Scientist: The target is an acyl-CoA thioester hydrolase from Acetobacteraceae: MPRHHRATYRVYYEDTDALGVMYYAQYLAYAERGRTEALRTEGASVAEMVRLHGCGFVVRHVSLDCLKPVVLDDLITVVSGVTALGGATVKLNQILERDGVAVARLEVTLACVRPNGSPTRIPQRWREVLEGMRSGE

The starting design is an 89-residue minibinder: MKYIIKLEGSDGASFIITIKQTDDPDLIEIEVKRNTEDPNDRPKSLEVRRFYKFPGSADEVDEKAVEYLVKDFGLDFDDFEVTLTIEED

Backbone model:
């Protein structure tokens, strides 16, 4: 059974330059939405983690490989999977697909932090969801 | 041929932009590496590689193209000290 989460989005004017080509920042924004929806779908929303545990995820590192241009009105699917899970950190691979073809790939490292920015352990319910998203060994 | 453009901000943000031709004469590779000490910036380390279908020469990858790339990250080009280096492979 697949351990990846898939979420589909339409590219709008706000995402693109005057020629209809998507800005770099929007790849990161769609990837963030995709992984946030993955957690929400499994009953472990980020908002609830903040409310119950006073901690949240911050992005520590991103590697983005733009393979093909993404343009206005494209329908893209964000595919999200976990590659490593530590005490306070999680690493994800995310793929943006158009018509089943990869147009971008991301490697993302998140850290769970308190409001002062200090690292803290990912709460158990969220750890269980993230573990279920691992793509195997 | 490879262009290396270094942008250094007074607040500790930095970019290294590498632009080079590919085997396809209509395609260039742009690699951007960014690091920042600003606690409000996210991410702290960013690497982006992008391929443009671009019919121009190295001269068409100029200050305006660099300004566009920096703006693409939501930053102001005028906040940076810029160094350009050209390397032959």
């Amino acid at each position: 059974m697949p351990r990846h989460h898939r979420a589909t989005y339409r590219v709008y004017y706000e995402d693109t330059d005057a020629l209809g080509v998507m800005y770099y920042a929007q790849y990161l924004a769609y990837a963030e939405r995709g992984r946030t929806e993955a957690l929400r779908t499994e009953g472990a929303s980020v908002a609830e983690m903040v409310r119950l545990h006073g901690c949240g995820f911050v992005v520590r590192h991103v590697s983005l490989d733009c393979l093909k241009p993404v343009v206005l009105d494209d329908l893209i699917t964000v595919v999200s999977g976990v590659t490593a899970l530590g005490g306070a950190t999680v690493k994800l691979n995310q793929i943006l697909e158009r018509d089943g073809v990869a147009v971008a790939r991301l490697e993302v490292t998140l850290a769970c932090v308190r409001p002062n920015g200090s690292p803290t352990r990912i709460p158990q319910r969220w750890r269980e969801v993230l573990e279920g998203m691992r793509s195997g060994e | 041929m490879k262009y290396i453009i270094k942008l250094e901000g007074s607040d500790g943000a930095s970019f290294i932009i590498t632009i080079k031709q590919t085997d396809d004469p209509d395609l260039i590779e742009i690699e951007v590496k960014r690091n920042t000490e600003d606690p409000n910036d996210r991410p702290k380390s960013l690497e982006v590689r992008r391929f443009y279908k671009f019919p121009g020469s190295a001269d068409e990858v100029d200050e305006k193209a660099v300004e566009y790339l920096v703006k693409d990250f939501g930053l102001d080009f005028d906040d940076f000290e810029v160094t350009l280096t050209i390397e032959e492979d």

Where do they meet?

Colleague: Binder strand 4 and the preceding loop run along the target strand from Val58 to Cys66, pairing backbone to backbone. Alongside, binder helix 1 meets the target's helical Tyr24. All structures and binding outcomes here are computational estimates, with nothing measured.

Scientist: Each candidate changes the template, meaning the best design so far. First is p.Pro55Thr, at a binder loop position with no steady target contact. Does it weaken or strengthen the association?

Colleague: It greatly strengthens the predicted association and becomes the template. Thr55 has no steady contact either, but binder Leu46 now rests against target Tyr24. Removing proline may relax the loop, though that is only an inference.

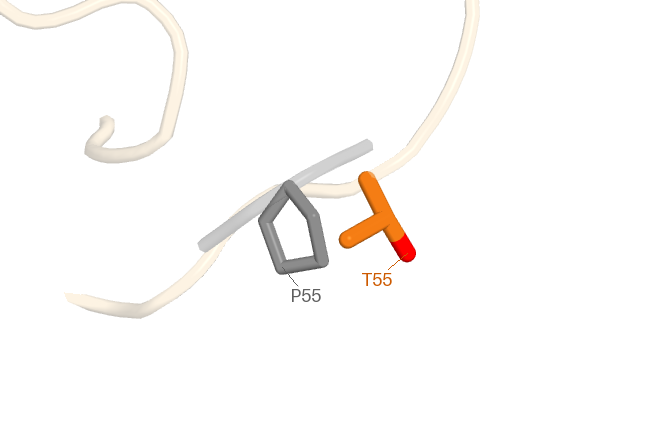
The p.Pro55Thr site, with the old side chain gray and the new orange; target residues, blue in close-ups, are too distant to appear. The close-ups each come from a single predicted structure, whose polar contacts are dashed; some don't hold up in repeat predictions, and the text doesn't count them.

Scientist: Glu47, in binder strand 4, touches target His61 and Ser63 and shares backbone hydrogen bonds with Val62 and Leu64. In what direction, if any, does p.Glu47Asp move binding?

Colleague: Sharply downward in the prediction, leaving no reliable bound arrangement. Aspartate keeps the charge but is one methylene shorter, so length probably matters for lying across the target strand. It also favors strands less.

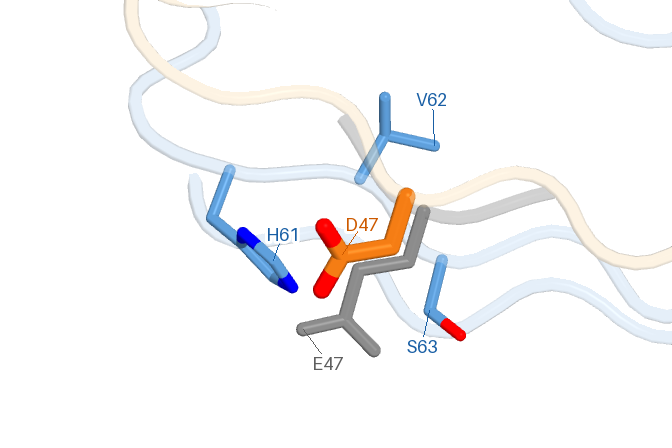
The p.Glu47Asp site with target His61, Val62 and Ser63.

Scientist: Arg50, in the same binder strand, hydrogen-bonds to the backbone of target Met22 and leans on Cys66. Briefly: p.Arg50Glu and binding?

Colleague: It severely impairs predicted binding, and the binder cannot be placed with confidence. Arginine is a long hydrogen-bond donor, suited to reaching a backbone carbonyl. Glutamate, shorter and an acceptor, presumably cannot fill that role.

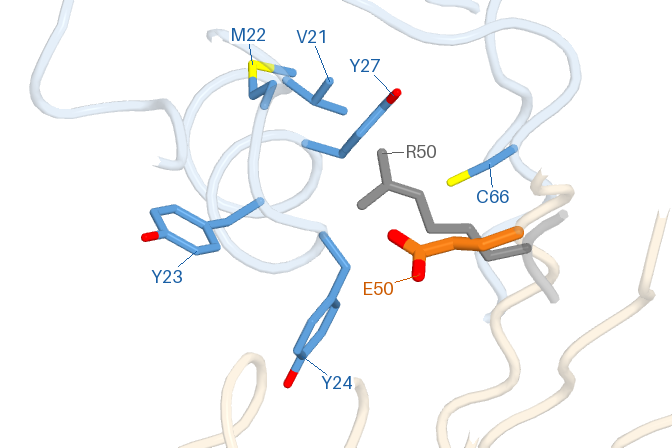
The p.Arg50Glu candidate overlaid on the template's pose, with target Met22, Tyr24 and Cys66.

Scientist: Its neighbor Arg49 pairs with the backbone of target Leu64 and Cys66 and forms a salt bridge with Asp65. If p.Arg49Trp is the only difference from the template, does binding stay the same?

Colleague: No, it is predicted to fall steeply, with no dependable docking. Tryptophan cannot form the salt bridge, and its bulk may disturb the strand pairing. Either could be responsible.

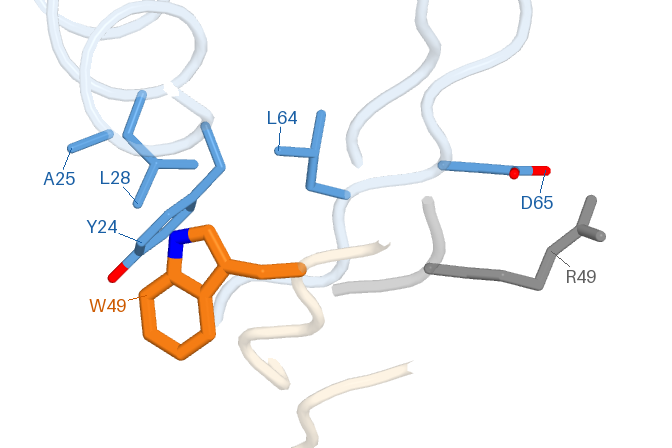
The p.Arg49Trp candidate overlaid on the template's pose, with target Tyr24, Leu64 and Asp65.

Scientist: Pro43, in the binder loop before strand 4, touches target Val59 and Val62. How would you tag p.Pro43Leu: better, worse or tie?

Colleague: Better, as computed, so it joins Thr55 in the template. Leu43 touches only Val59 of that pair, but binder Arg42 gains a backbone hydrogen bond to target Arg60. Leucine likely preserves hydrophobic contact while freeing the backbone to extend the pairing.

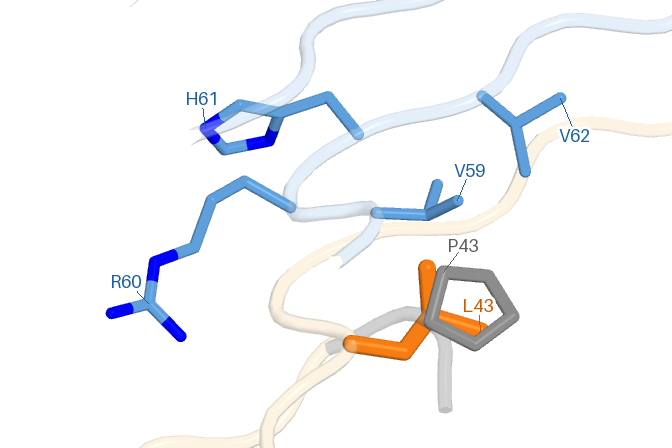
The p.Pro43Leu site with target Val59, Arg60, His61 and Val62.

Scientist: Asp72, in binder helix 1, lies against target Tyr24 and hydrogen-bonds to its backbone. Does p.Asp72Trp bind less or more avidly than the template?

Colleague: Far less avidly, by prediction. Trp72 contacts target Tyr23, Tyr24 and Cys66 and bonds to the Met22 backbone, but the binder shifts and its Arg50 loses its own bond to Met22. The added surface apparently cannot make up for the original polar links.

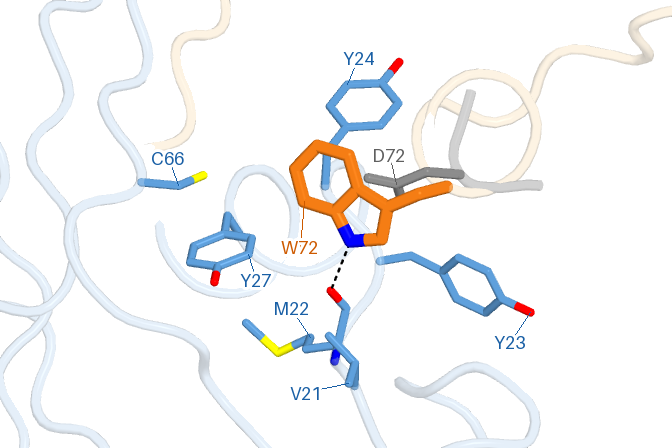
The p.Asp72Trp site with target Met22, Tyr23, Tyr24 and Cys66.

Scientist: Tyr68, in that same binder helix, has no consistent target contact. Does p.Tyr68Arg weaken or strengthen the association?

Colleague: It greatly weakens the modelled association. Arg68 has no consistent contact either, so the interface does not explain this. Perhaps the tyrosine helps position the helix within the binder.

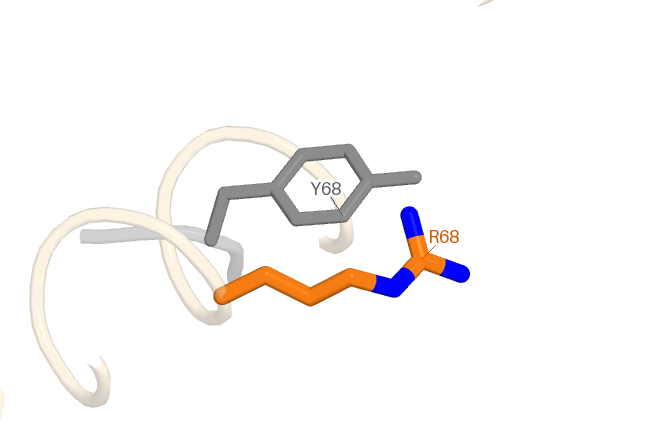
The p.Tyr68Arg site, with no target residue near enough to draw.

Scientist: Binder loop residue Arg42 rests on target Val58 and has that backbone bond to Arg60. Which way, if any, does p.Arg42Ile move binding?

Colleague: Predicted binding stays about level, and the template is unchanged. Ile42 keeps both interactions, suggesting that the positive charge is dispensable.

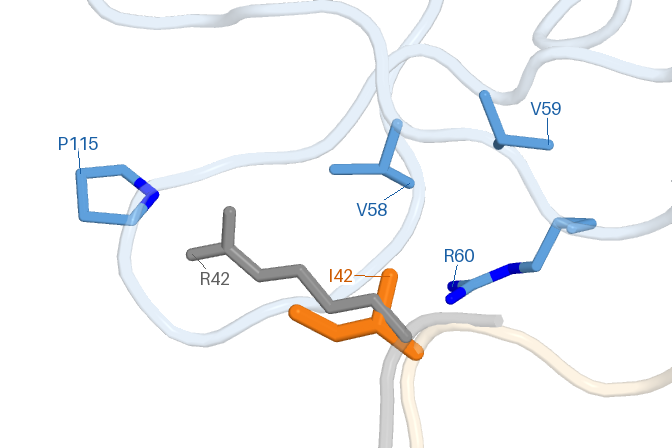
The p.Arg42Ile site with target Val58, Val59, Arg60 and Pro115.

Scientist: Val48, in binder strand 4, nestles against target Tyr24 and Leu64. In brief: p.Val48Ala and binding?

Colleague: It badly impairs computed binding. Ala48 retains Leu64 but loses Tyr24, and the binder shifts. Its Arg42 leaves target Val58, while both Arg42 and Lys44 lose their backbone bonds to target Arg60. Valine's volume seems to keep the whole segment seated.

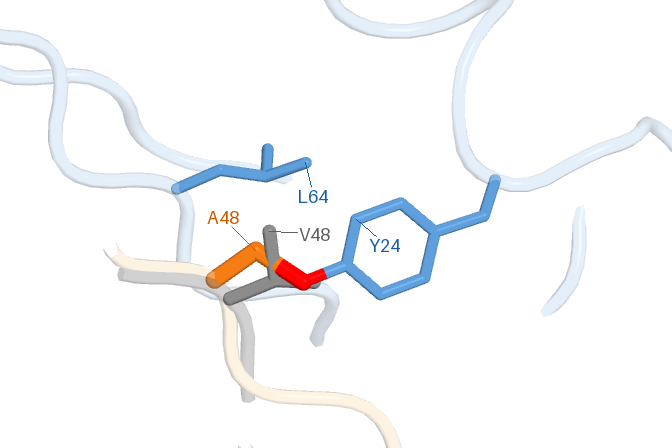
The p.Val48Ala site with target Tyr24 and Leu64.

Scientist: Back to binder Asp72 and its bond to the backbone of target Tyr24. With p.Asp72Asn as the only difference, does binding remain the same?

Colleague: No, a large decrease is predicted. Asn72 only grazes target Tyr23 and Tyr24, and the hydrogen bond is gone. Since the size is similar, the charged carboxylate probably matters as a strong acceptor for a backbone NH.

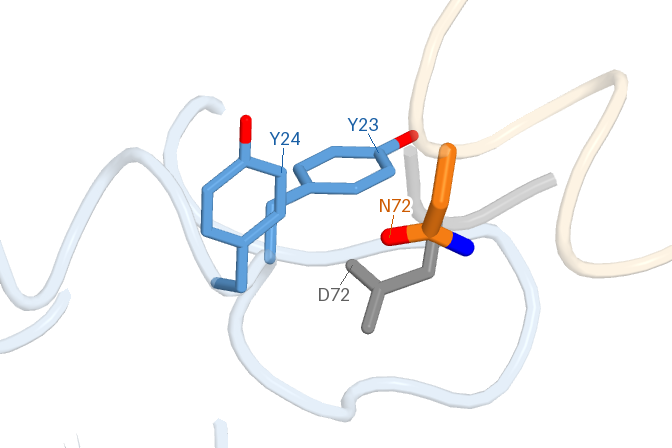
The p.Asp72Asn site with target Tyr23 and Tyr24.

Scientist: With p.Arg50Ile, a hydrophobic residue replaces the binder arginine that reaches target Met22 and Cys66. Better, worse or tie?

Colleague: Much worse in the prediction, with no convincing placement. Isoleucine suits strands, but like glutamate it lacks arginine's reach and donor groups, which again points to the Met22 bond.

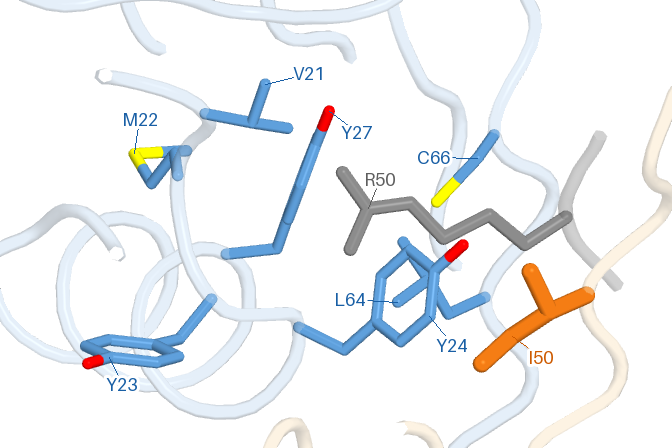
The p.Arg50Ile candidate overlaid on the template's pose, with target Met22, Tyr24, Leu64 and Cys66.

Scientist: In the current template, Glu47 touches target Ser63 and pairs with Val62 and Leu64. Does the charge-reversed p.Glu47Lys bind less or more avidly?

Colleague: About equally avidly, as modelled, so the template keeps glutamate. Lys47 makes the same contacts. Taken with aspartate, this suggests that a long, flexible side chain matters more than the sign of its charge.

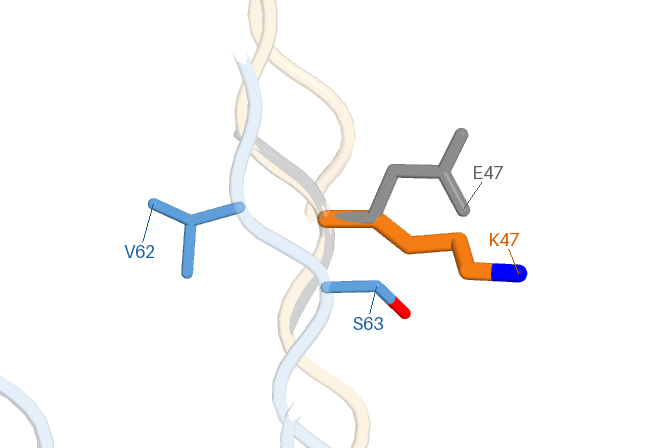
The p.Glu47Lys site with target Val62 and Ser63.

Scientist: Phe73, in binder helix 1, sits against target Tyr24. Does p.Phe73Val weaken or strengthen the association?

Colleague: It is expected to weaken it greatly. Val73 still touches Tyr24, so no lost partner accounts for this. A broad aromatic face may cover the tyrosine better, and valine is also less suited to helices.

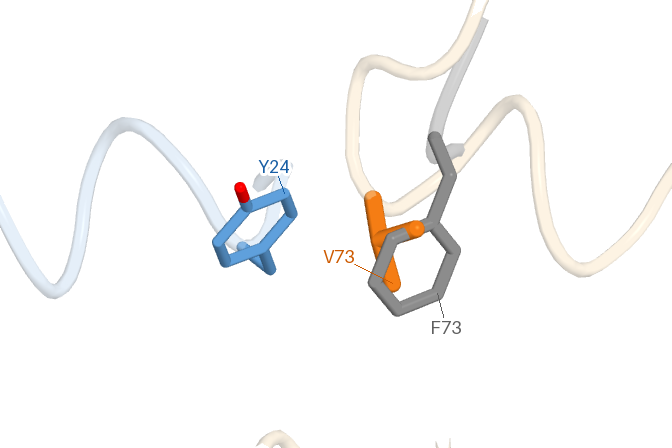
The p.Phe73Val site with target Tyr24.

Scientist: Binder Asp72 both touches and hydrogen-bonds to target Tyr24. In what direction, if any, does p.Asp72Leu move binding?

Colleague: Far downward, by computation, and no trustworthy complex emerges. Leucine branches like aspartate but its side chain cannot accept a hydrogen bond, consistent with a need for the carboxylate.

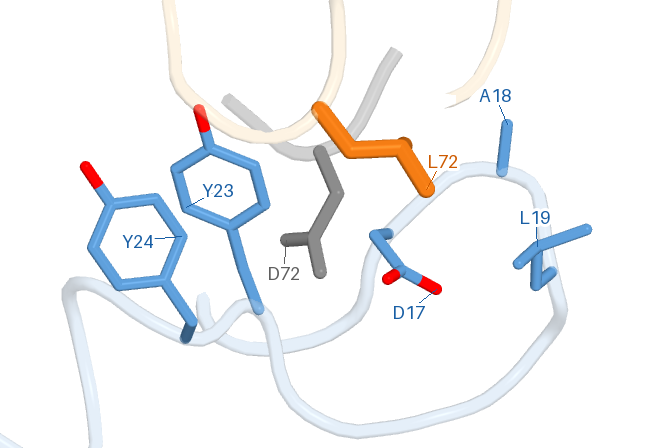
The p.Asp72Leu site with target Asp17, Ala18, Leu19, Tyr23 and Tyr24.

Scientist: Returning to binder Arg42, which contacts target Val58 and Arg60, briefly: p.Arg42Leu and binding?

Colleague: Essentially no predicted effect. Leu42 still lies on Val58 and keeps the backbone bond to Arg60. Its hydrocarbon probably stands in for arginine's aliphatic stem.

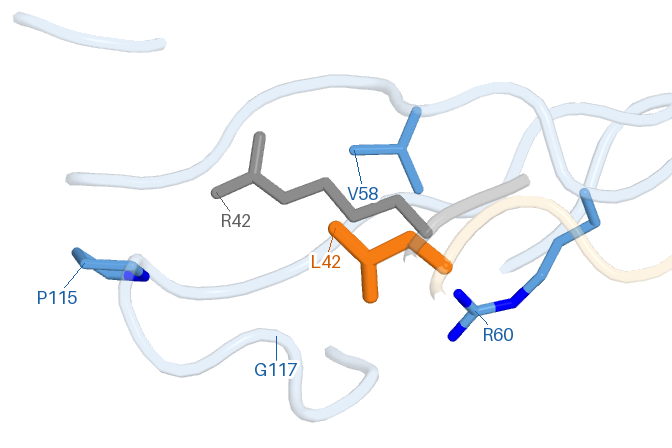
The p.Arg42Leu site with target Val58, Arg60, Pro115 and Gly117.

Scientist: The substitution p.Val48Trp enlarges the binder residue facing target Tyr24 and Leu64. If nothing else differs, does binding stay the same?

Colleague: No, predicted binding drops sharply, and the binder's position becomes uncertain. Tryptophan is probably too large for a space that alanine underfills, implying a snug fit around valine.

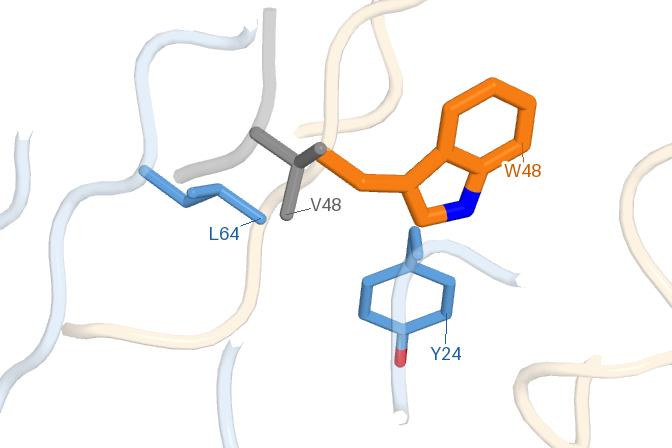
The p.Val48Trp candidate overlaid on the template's pose, with target Tyr24 and Leu64.

Scientist: With p.Arg42Tyr, a ring occupies the binder loop position touching target Val58 and Arg60. Which tag applies: better, worse or tie?

Colleague: A predicted tie. Tyr42 preserves both interactions and also reaches target Gly117, a contact that seems too peripheral to add much.

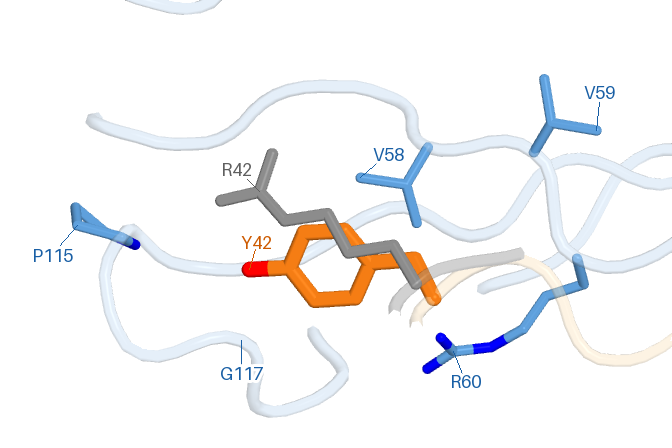
The p.Arg42Tyr site with target Val58, Arg60, Pro115 and Gly117.

Scientist: And tyrosine in place of binder Glu47, which lies over target Ser63 and pairs with Val62 and Leu64? Does p.Glu47Tyr bind less or more avidly?

Colleague: Much less avidly, as predicted, with no well-defined bound position. Tyrosine generally suits strands, so strand preference alone cannot explain this position. A slender, flexible chain like glutamate or lysine seems to fit better than a rigid ring.

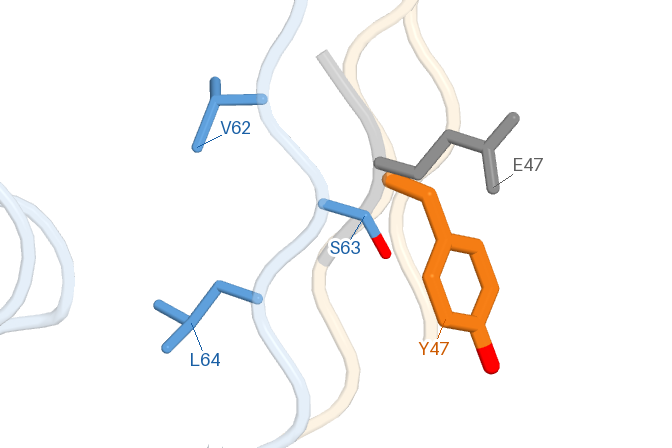
The p.Glu47Tyr site with target Val62, Ser63 and Leu64.

Scientist: The substitution p.Arg42Met puts a flexible, neutral chain where the binder's arginine meets target Val58 and Arg60. Does it weaken or strengthen the association?

Colleague: Neither appreciably, in the prediction. Met42 keeps the Val58 contact and the Arg60 bond, and adds target Gly117. The tolerance here probably arises because the bond uses backbone, and every side chain tried can cover Val58.

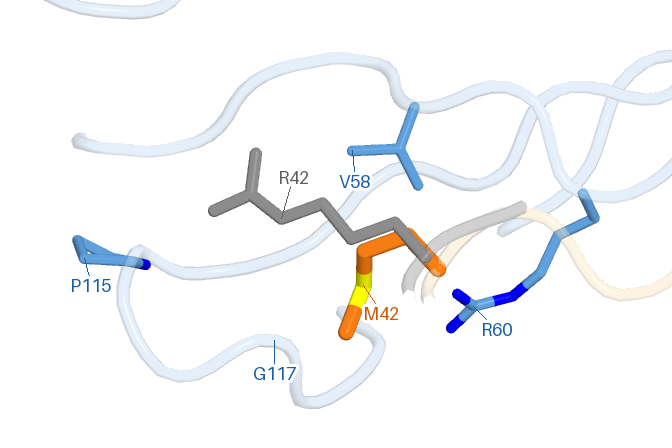
The p.Arg42Met site with target Val58, Arg60, Pro115 and Gly117.

Scientist: Which design comes out best overall?

Colleague: The one carrying p.Pro43Leu/p.Pro55Thr, predicted to bind far better than the start: MKYIIKLEGSDGASFIITIKQTDDPDLIEIEVKRNTEDPNDRLKSLEVRRFYKFTGSADEVDEKAVEYLVKDFGLDFDDFEVTLTIEED

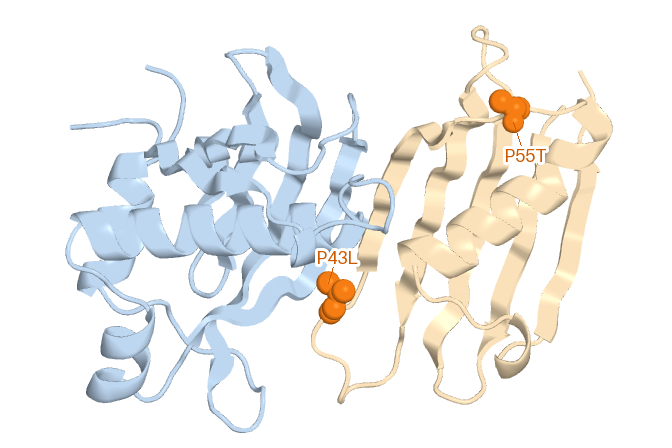
The final complex, with the target pale blue, the binder pale orange, and binder side chains Leu43 and Thr55 as orange spheres.

Scientist: So what does this target want from a binder?

Colleague: The predictions favor backbone pairing along target Arg60 to Cys66, together with a hydrophobic cluster on target Tyr24 formed by binder Leu46, a valine-sized residue at 48 and an aromatic Phe73. They also favor specific polar links: the binder's Asp72 carboxylate to the target's Tyr24 backbone, its long donor Arg50 to the Met22 backbone, and its positive Arg49 opposite Asp65.

Binder position 47 appears to want a long, flexible side chain of either charge, while 42 accepts every replacement tried. Leucine at 43 and threonine at 55 are preferred over proline, possibly because the loops settle more freely. The predictions argue against shrinking binder residues 47, 48 or 73, putting bulky rings at 47, 48, 49 or 72, and removing the hydrogen-bonding groups at 50 or 72. They also favor keeping binder Tyr68 over arginine, even though it has no steady contact with the target.